Designing a minibinder against a Nudix hydrolase domain

The target, a Nudix hydrolase domain-containing protein from Candidatus Daviesbacteria, poses a problem of mixed chemistry. Its site sets aromatic rings among acidic and basic side chains, so a binder must cover oily surface while accommodating charges and backbone groups that would otherwise bond with water.

Target sequence: MDDRITKDAPLVADYHDKGKIYKFRYYELGNYDRLDLNMVRQIYGVCFYLDQMVIVLNGKKRTWGLAGGTPKEGENIQQAFEREVQEETNMQVLRWRLIGVQEVTDPNGSVYYQLRVACKVKPFGDFVSDPGGVITEVKFIDPRDYKNYFNWGEIGEQIINRANQIKSKL

Starting binder, 79 residues: VRVDDDETLEFDFDPARDIIIARMRRKGGPPQDFRVPLRRDPSGRRRIEQIIPEGAAAPFPDDDEAYDIVIKAVDRYLE

The predicted pose of the binder on its target:
């Protein structure tokens, strides 16, 4: 069942920045079997505490988004994701599942992956700071309200909708 | 306001809602709008609360410059 859903045609988008074009391809994916993990540049997660979605504010861009980031040297994907969530939100990752991959082709033609996951979290306490990073605030929201904070077009809708669909299985 | 020869930002300010719509127009690329809710600091001055891209923007590369351009232009406009 999940193979048929994850093999649907990918969503595509172009992103323009200062005359440079990034090309995105997004598809749902439930496991790593088809991915070259050396191409994974970032991992981001739709994190749930109870029925609320966790979002984080990038203080430099002044825009809300999902917790995550880039693995450090020597980290596997799980270590990187759990560390980023703790640093950016002060929360423990209890369980998570891969839900999709965003393939990015940069303006030079180089390709890398951004993984998207859904996860269940538990706060250690209030968020204080993200030392060495850019996150300045954390918020719990009703997932239905996410477009009040960020709007990533069809790819974003698919990420959030899929995360909501599997939330009860986490 | 003109950002450079190939890019312009136009602002629509709604003082009743404390929102700026920043409309980025780029030669050779699609337009991009940003909704910019404002907050008042303790002195009563308007400041950027957040920047919300409208529509077709996908989840971003980490190094994009559009947000920095919008922030600088709106901060100057509010001064």
């Amino acid at each position: 069942m999940d193979d048929r859903i994850t093999k649907d045609a990918p969503l595509v988008a172009d992103y323009h920045d200062k005359g440079k074009i990034y090309k995105f391809r997004y598809y749902e994916l439930g496991n790593y079997d088809r991915l070259d993990l050396n191409m994974v540049r970032q991992i981001y997660g739709v994190c749930f505490y109870l029925d609320q979605m966790v979002i984080v504010l990038n203080g430099k861009k002044r825009t809300w988004g999902l917790a995550g980031g880039t693995p450090k040297e020597g980290e596997n994907i799980q270590q990187a994701f759990e560390r980023e969530v703790q640093e950016e939100t002060n929360m423990q990752v209890l369980r998570w599942r891969l839900i999709g991959v965003q393939e990015v082709t940069d303006p030079n033609g180089s390709v890398y992956y951004q993984l998207r996951v859904a996860c269940k979290v538990k706060p250690f306490g209030d968020f204080v700071s993200d030392p060495g990073g850019v996150i300045t605030e954390v918020k719990f929201i009703d997932p239905r309200d996410y477009k009040n904070y960020f709007n990533w077009g069809e790819i974003g809708e698919q990420i959030i909708n899929r995360a909501n669909q599997i939330k009860s299985k986490l | 306001v003109r950002v450079d020869d190939d890019e312009t930002l136009e602002f629509d300010f709604d003082p009743a809602r404390d929102i700026i719509i920043a409309r980025m127009r780029r030669k050779g690329g699609p337009p991009q709008d940003f909704r910019v809710p404002l907050r008042r600091d303790p002195s009563g001055r308007r400041r950027i609360e957040q920047i919300i891209p409208e529509g077709a923007a996908a989840p971003f590369p980490d190094d994009d410059e559009a947000y920095d351009i919008v922030i600088k232009a709106v901060d100057r406009y509010l001064e």

All structures and binding outcomes here are computed, and none has been tested by experiment. Substitutions always refer to the binder, and each variant is built from and compared with the current lead, initially the starting design.

Q: What happens with R35Y/I51T/P61M/E65D?

A: Predicted affinity decreases sharply, and the variant has no reliable pose. In the lead, binder R35 grazes target K147, the I51 backbone bonds to target R62 and T63, P61 rests against target Y15 and Y22, and E65 meets target D17 and K18. Losing proline's rigidity may unsettle the binding loop, but no single substitution can be blamed.

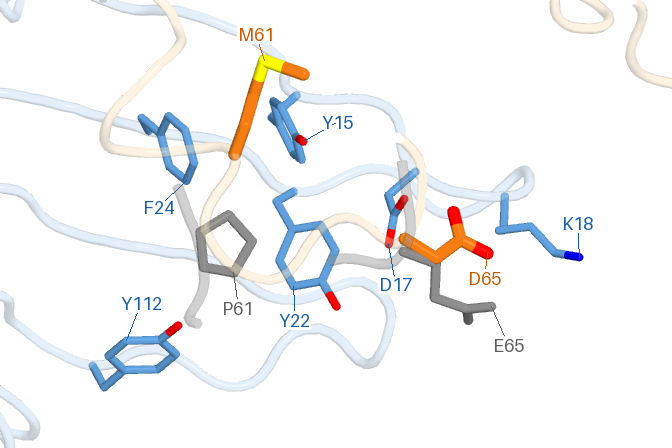
P61M and E65D, laid onto the earlier pose near target Y15, D17, K18 and Y22, with old side chains gray, new ones orange and target residues blue. The close-ups each come from a single predicted structure, whose polar contacts are dashed; the discussion ignores those that don't recur across predictions.

Q: How does a charge reversal, E7R, fare?

A: Computed binding goes down. On a binder strand, the glutamate brushes target K18, whereas arginine brushes target D17. Binder E65 and A66 also lose their backbone hydrogen bonds to that aspartate. A positive charge near the target lysine may disturb this edge of the interface.

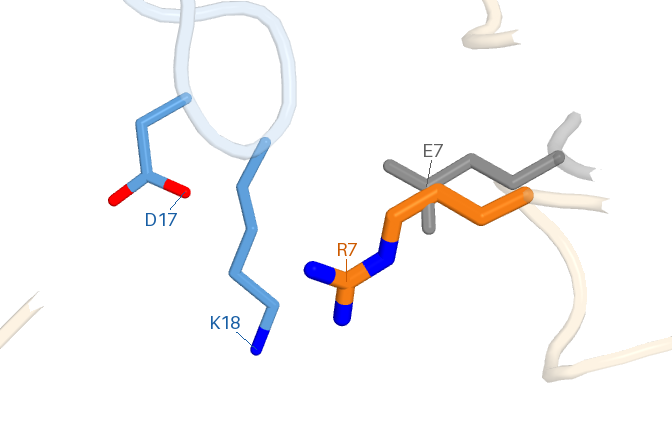
E7R with target D17 and K18.

Q: What about P30N/I52D/A57Y/P59H, all in loops?

A: This variant underperforms badly in silico, with no trustworthy placement on the target. Previously, binder P30 lies against target H16, I52 against Y149 and P59 against W152, while A57 skims target Y15 and W152. Exchanging nonpolar ring contacts for polar groups plausibly hurts, though the individual effects cannot be separated.

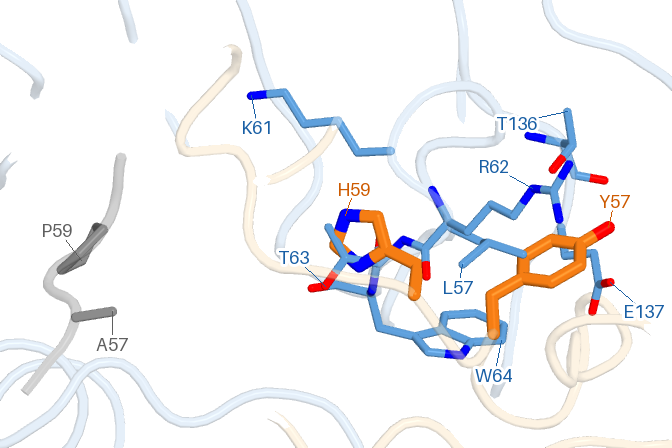
P59H and A57Y laid onto the earlier pose, with target residues including K61, R62, T63 and W64.

Q: What does A57P do alone?

A: Predicted affinity increases, and this becomes the current lead. Where alanine makes only glancing contact with target Y15 and W152, proline sits against target Y15 and F24. Its ring offers more nonpolar surface to these aromatics and probably steadies the loop as well.

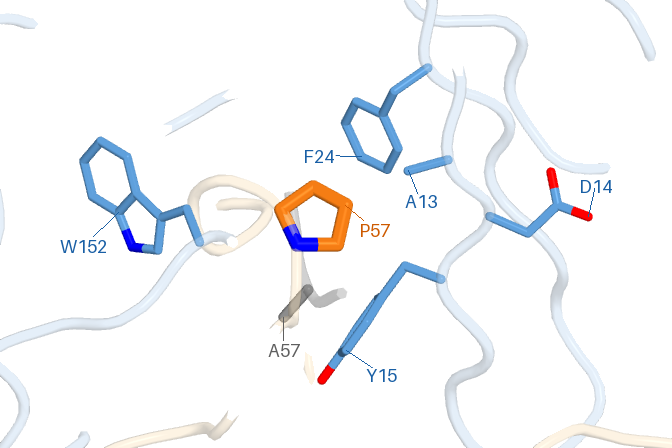
A57P near target Y15, F24 and W152, with the old binder laid onto the new pose.

Q: Does I51M matter?

A: Computed binding holds level, so the lead stays. Methionine adds packing against target R62 and keeps the backbone hydrogen bonds to target R62 and T63. Either side chain can support those bonds, which may explain the tolerance.

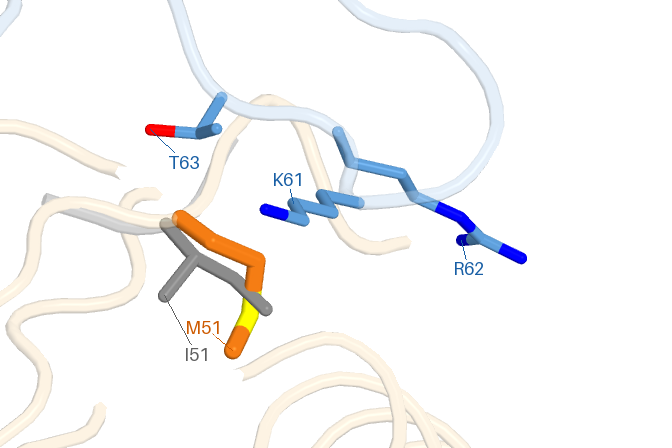
I51M beside target K61, R62 and T63.

Q: How does R26L/I48L/A56I/E65M compare?

A: It performs about as well in silico and is not kept. Binder position 26, on a strand, gives up a hydrogen bond and packing at target H16 to lie against K18. Binder L48 presses closer to target R62, I56 stays on target Y15, and M65 loosens contact with target K18. Gains and losses may cancel.

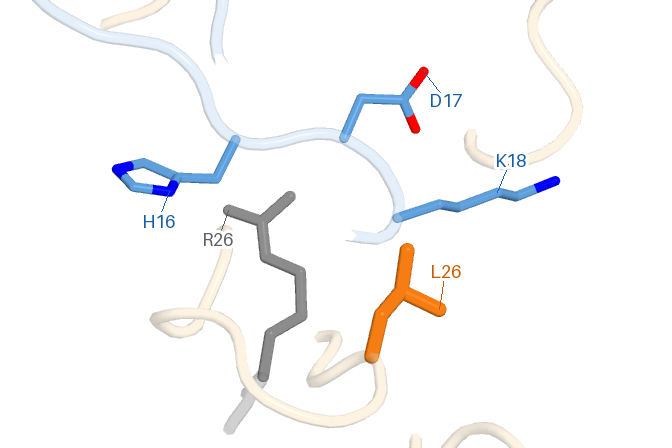
R26L with target H16, D17 and K18.

Q: What follows from A58F?

A: Computed binding goes up, making this the current lead. The loop alanine lies against target W152. Phenylalanine instead meets target Y15 while its backbone hydrogen-bonds to W152, and neighbouring binder P59 gains contact with target Y44. A large ring probably fills this aromatic region better than a methyl group does.

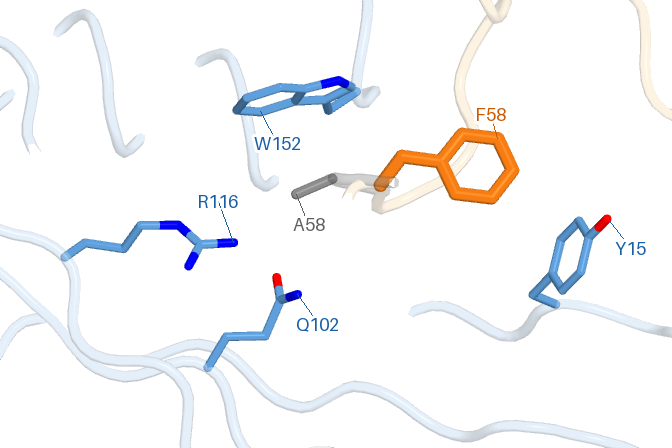
A58F among target Y15, Q102, R116 and W152.

Q: Does Q50H shift the balance?

A: Predicted affinity is essentially unchanged, and the lead stands. This loop glutamine both hydrogen-bonds to and lies against target W64. Histidine keeps the packing but bonds to the backbone of target N148 instead, apparently an even trade.

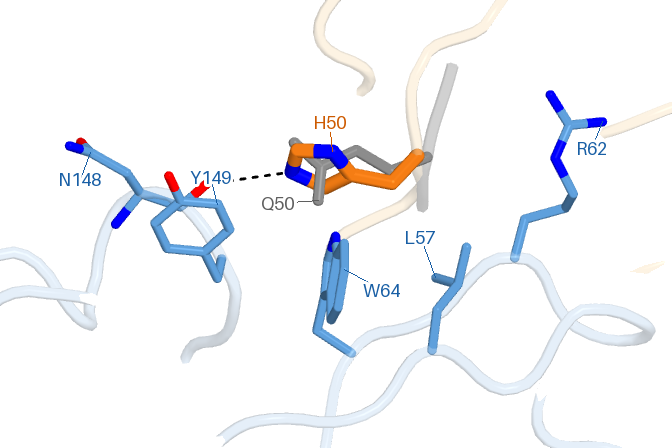
Q50H near target W64, N148 and Y149.

Q: What is the effect of Y67W in the binder's helix?

A: The variant underperforms the lead in silico. Both rings lie against target K61 and T63, so the local contacts do not explain the drop. The bulkier indole may nudge the binder into a poorer fit.

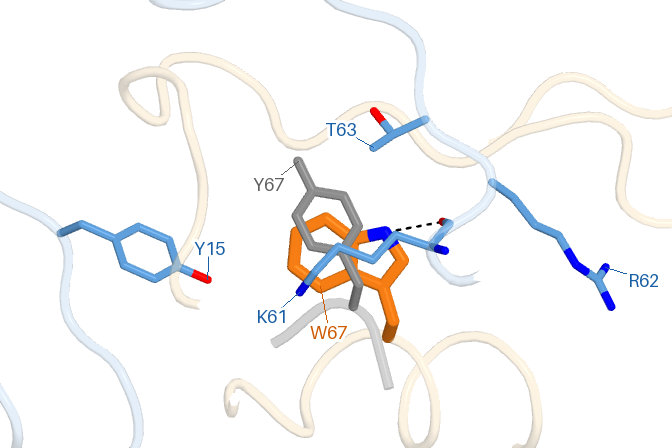
Y67W with target Y15, K61, R62 and T63.

Q: And A66K, one position earlier?

A: Computed binding barely moves, so alanine stays. It only grazes target Y15, whereas lysine hydrogen-bonds to that tyrosine and forms a salt bridge with target D17. Contacts lost elsewhere, or the cost of stripping water from the charges, may offset these additions.

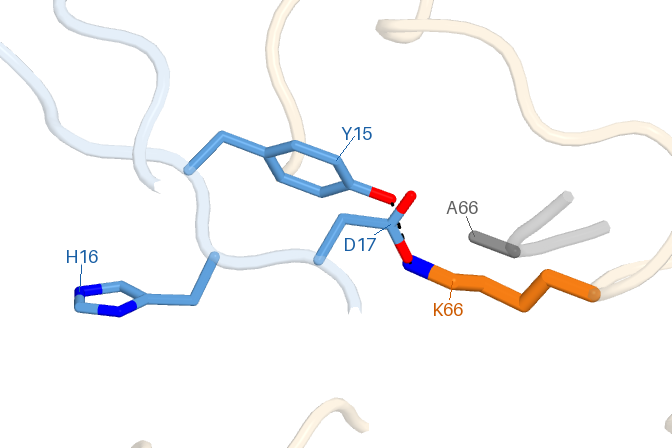
A66K beside target Y15, H16 and D17.

Q: What comes of G29D/Q50H/A56L/Y67F?

A: Predicted affinity increases, and all four substitutions enter the current lead. Binder G29 hardly reaches target H16, but aspartate lies against H16 and K18 and hydrogen-bonds to the target backbone at K18 and G19. Binder H50 bonds to both target W64 and the N148 backbone, L56 firms up contact with target Y15, and F67 stays against target K61 and T63. Elsewhere, binder E7 forms a salt bridge with target K18. Q50H alone was neutral, so the gain probably involves the others, but none is isolated.

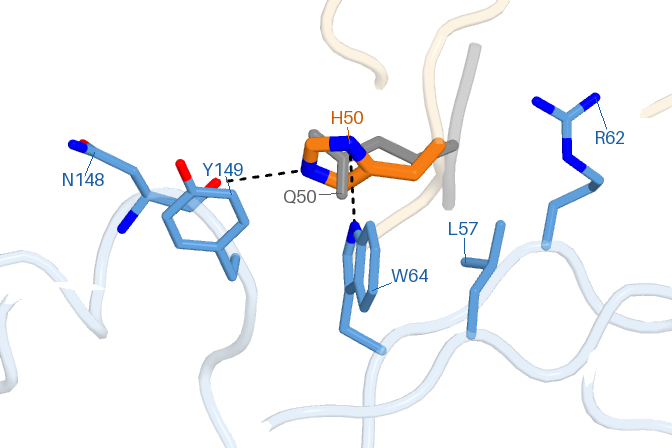
Q50H with target R62, W64, N148 and Y149.

Q: Where does I48K/G55A/F58Q/I71L land?

A: Computed binding goes down. In the current lead's model, binder F58 nestles among target Y44, G65, L66 and W152, with backbone bonds to target Q102 and R116. Glutamine makes only fleeting contacts there. Binder position 48 loses its light touch on target R62, A55 keeps the backbone bond to target N151, and L71 adds target K61 to its contact with R62. Losing the ring is the likeliest cause, though it is not tested alone.

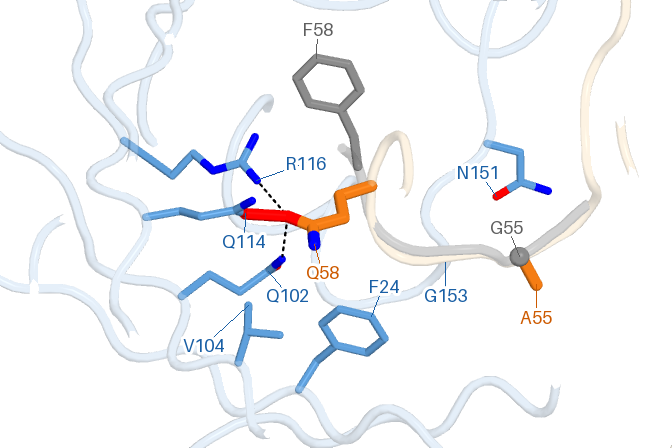
F58Q and G55A near target Q102, Q114, R116 and N151.

Q: What does lengthening an acid with D63E do?

A: Predicted affinity stays about the same, and the lead is retained. The loop aspartate forms a salt bridge with target K20 but also sits near the like charge of target D17. Glutamate makes no lasting contact, perhaps shedding attraction and repulsion together.

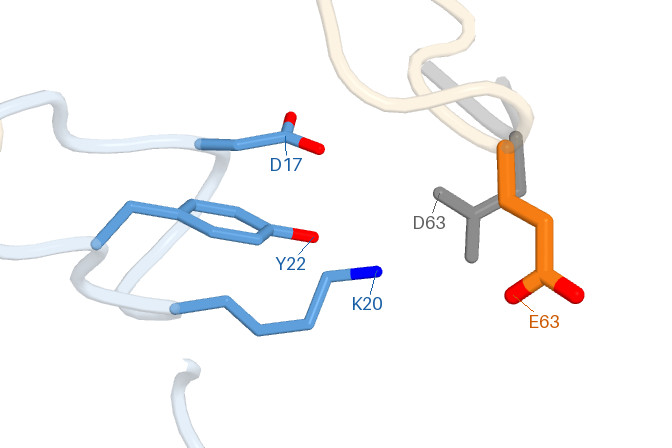
D63E with target D17, K20 and Y22.

Q: Does R25N make a difference?

A: It matches the lead in silico and is not adopted. Neither side chain at this strand position keeps contact with the target, which fits the flat result.

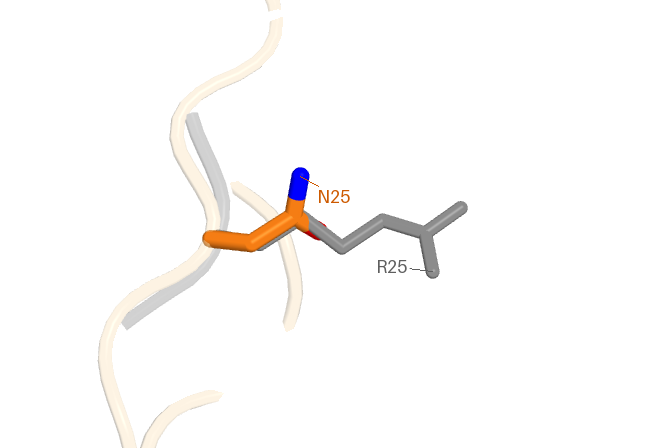
R25N, with no target residue close enough to draw.

Q: How about F13L?

A: Computed binding is little changed, leaving the lead in place. Phenylalanine and leucine on this strand both lack stable target contacts, so the interface probably feels little of the swap.

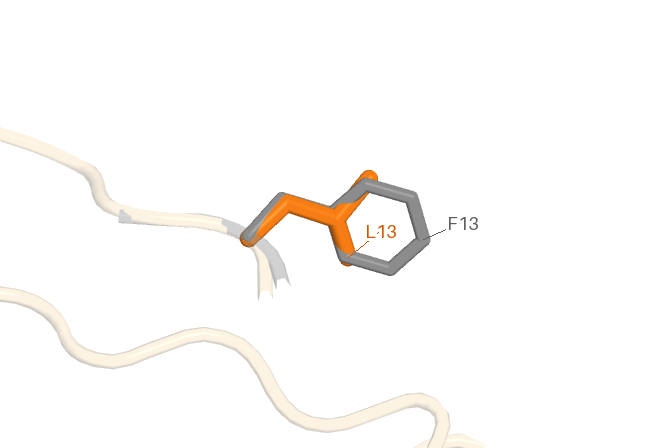
F13L, with no target residue near enough to show.

Q: What does A66H bring?

A: Predicted affinity remains level, and alanine is kept. It has no persistent contact in this lead, while histidine rests on and hydrogen-bonds to target Y15. However, binder D29 loses packing on target K18, and binder D64 on target D17. As with lysine here, new contacts bring no net gain.

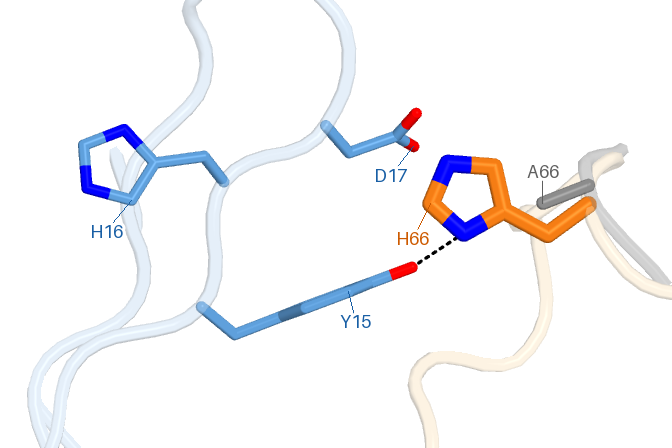
A66H beside target Y15, H16 and D17.

The best design overall carries G29D/Q50H/A56L/A57P/A58F/Y67F. It far outperforms the starting design in silico, and its interface is predicted with confidence.

Final sequence: VRVDDDETLEFDFDPARDIIIARMRRKGDPPQDFRVPLRRDPSGRRRIEHIIPEGLPFPFPDDDEAFDIVIKAVDRYLE

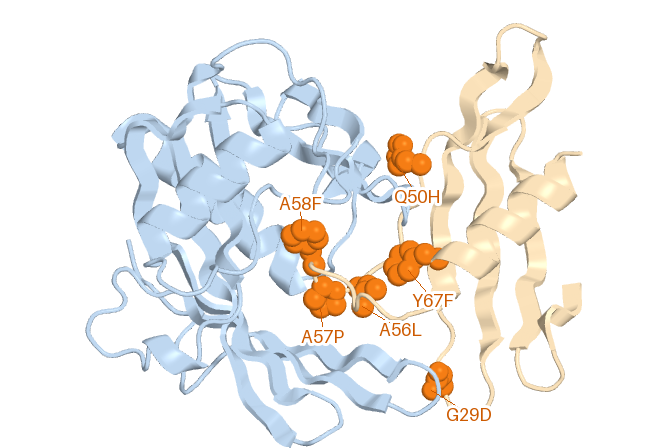
The whole final complex, with the target pale blue, the binder pale orange and side chains that differ from the start as orange spheres.

The predictions favor a nonpolar, proline-rich binder loop at positions 56 to 61, covering target Y15, Y22, F24, Y44 and W152. The clearest preferences are proline at 57 and phenylalanine at 58, each an improvement by itself. Binder H50 and I52 extend the interface to target W64 and Y149, while backbone bonds from binder I51 and G55 hold target R62 and N151.

Around target K18, the modelled interface uses acidic binder residues E7, D29 and E65, although D29 is supported only as part of a group. Against target K61 and T63, binder position 67 suits a single aromatic ring, tyrosine or phenylalanine.

The predictions argue against arginine at binder position 7 and tryptophan at 67. More tentatively, they discourage replacing binder P30, I52, F58, P59 or P61, each changed only within an underperforming group. The substitutions tried at 13, 25, 63 and 66 leave computed binding about level, even when they add a hydrogen bond or salt bridge.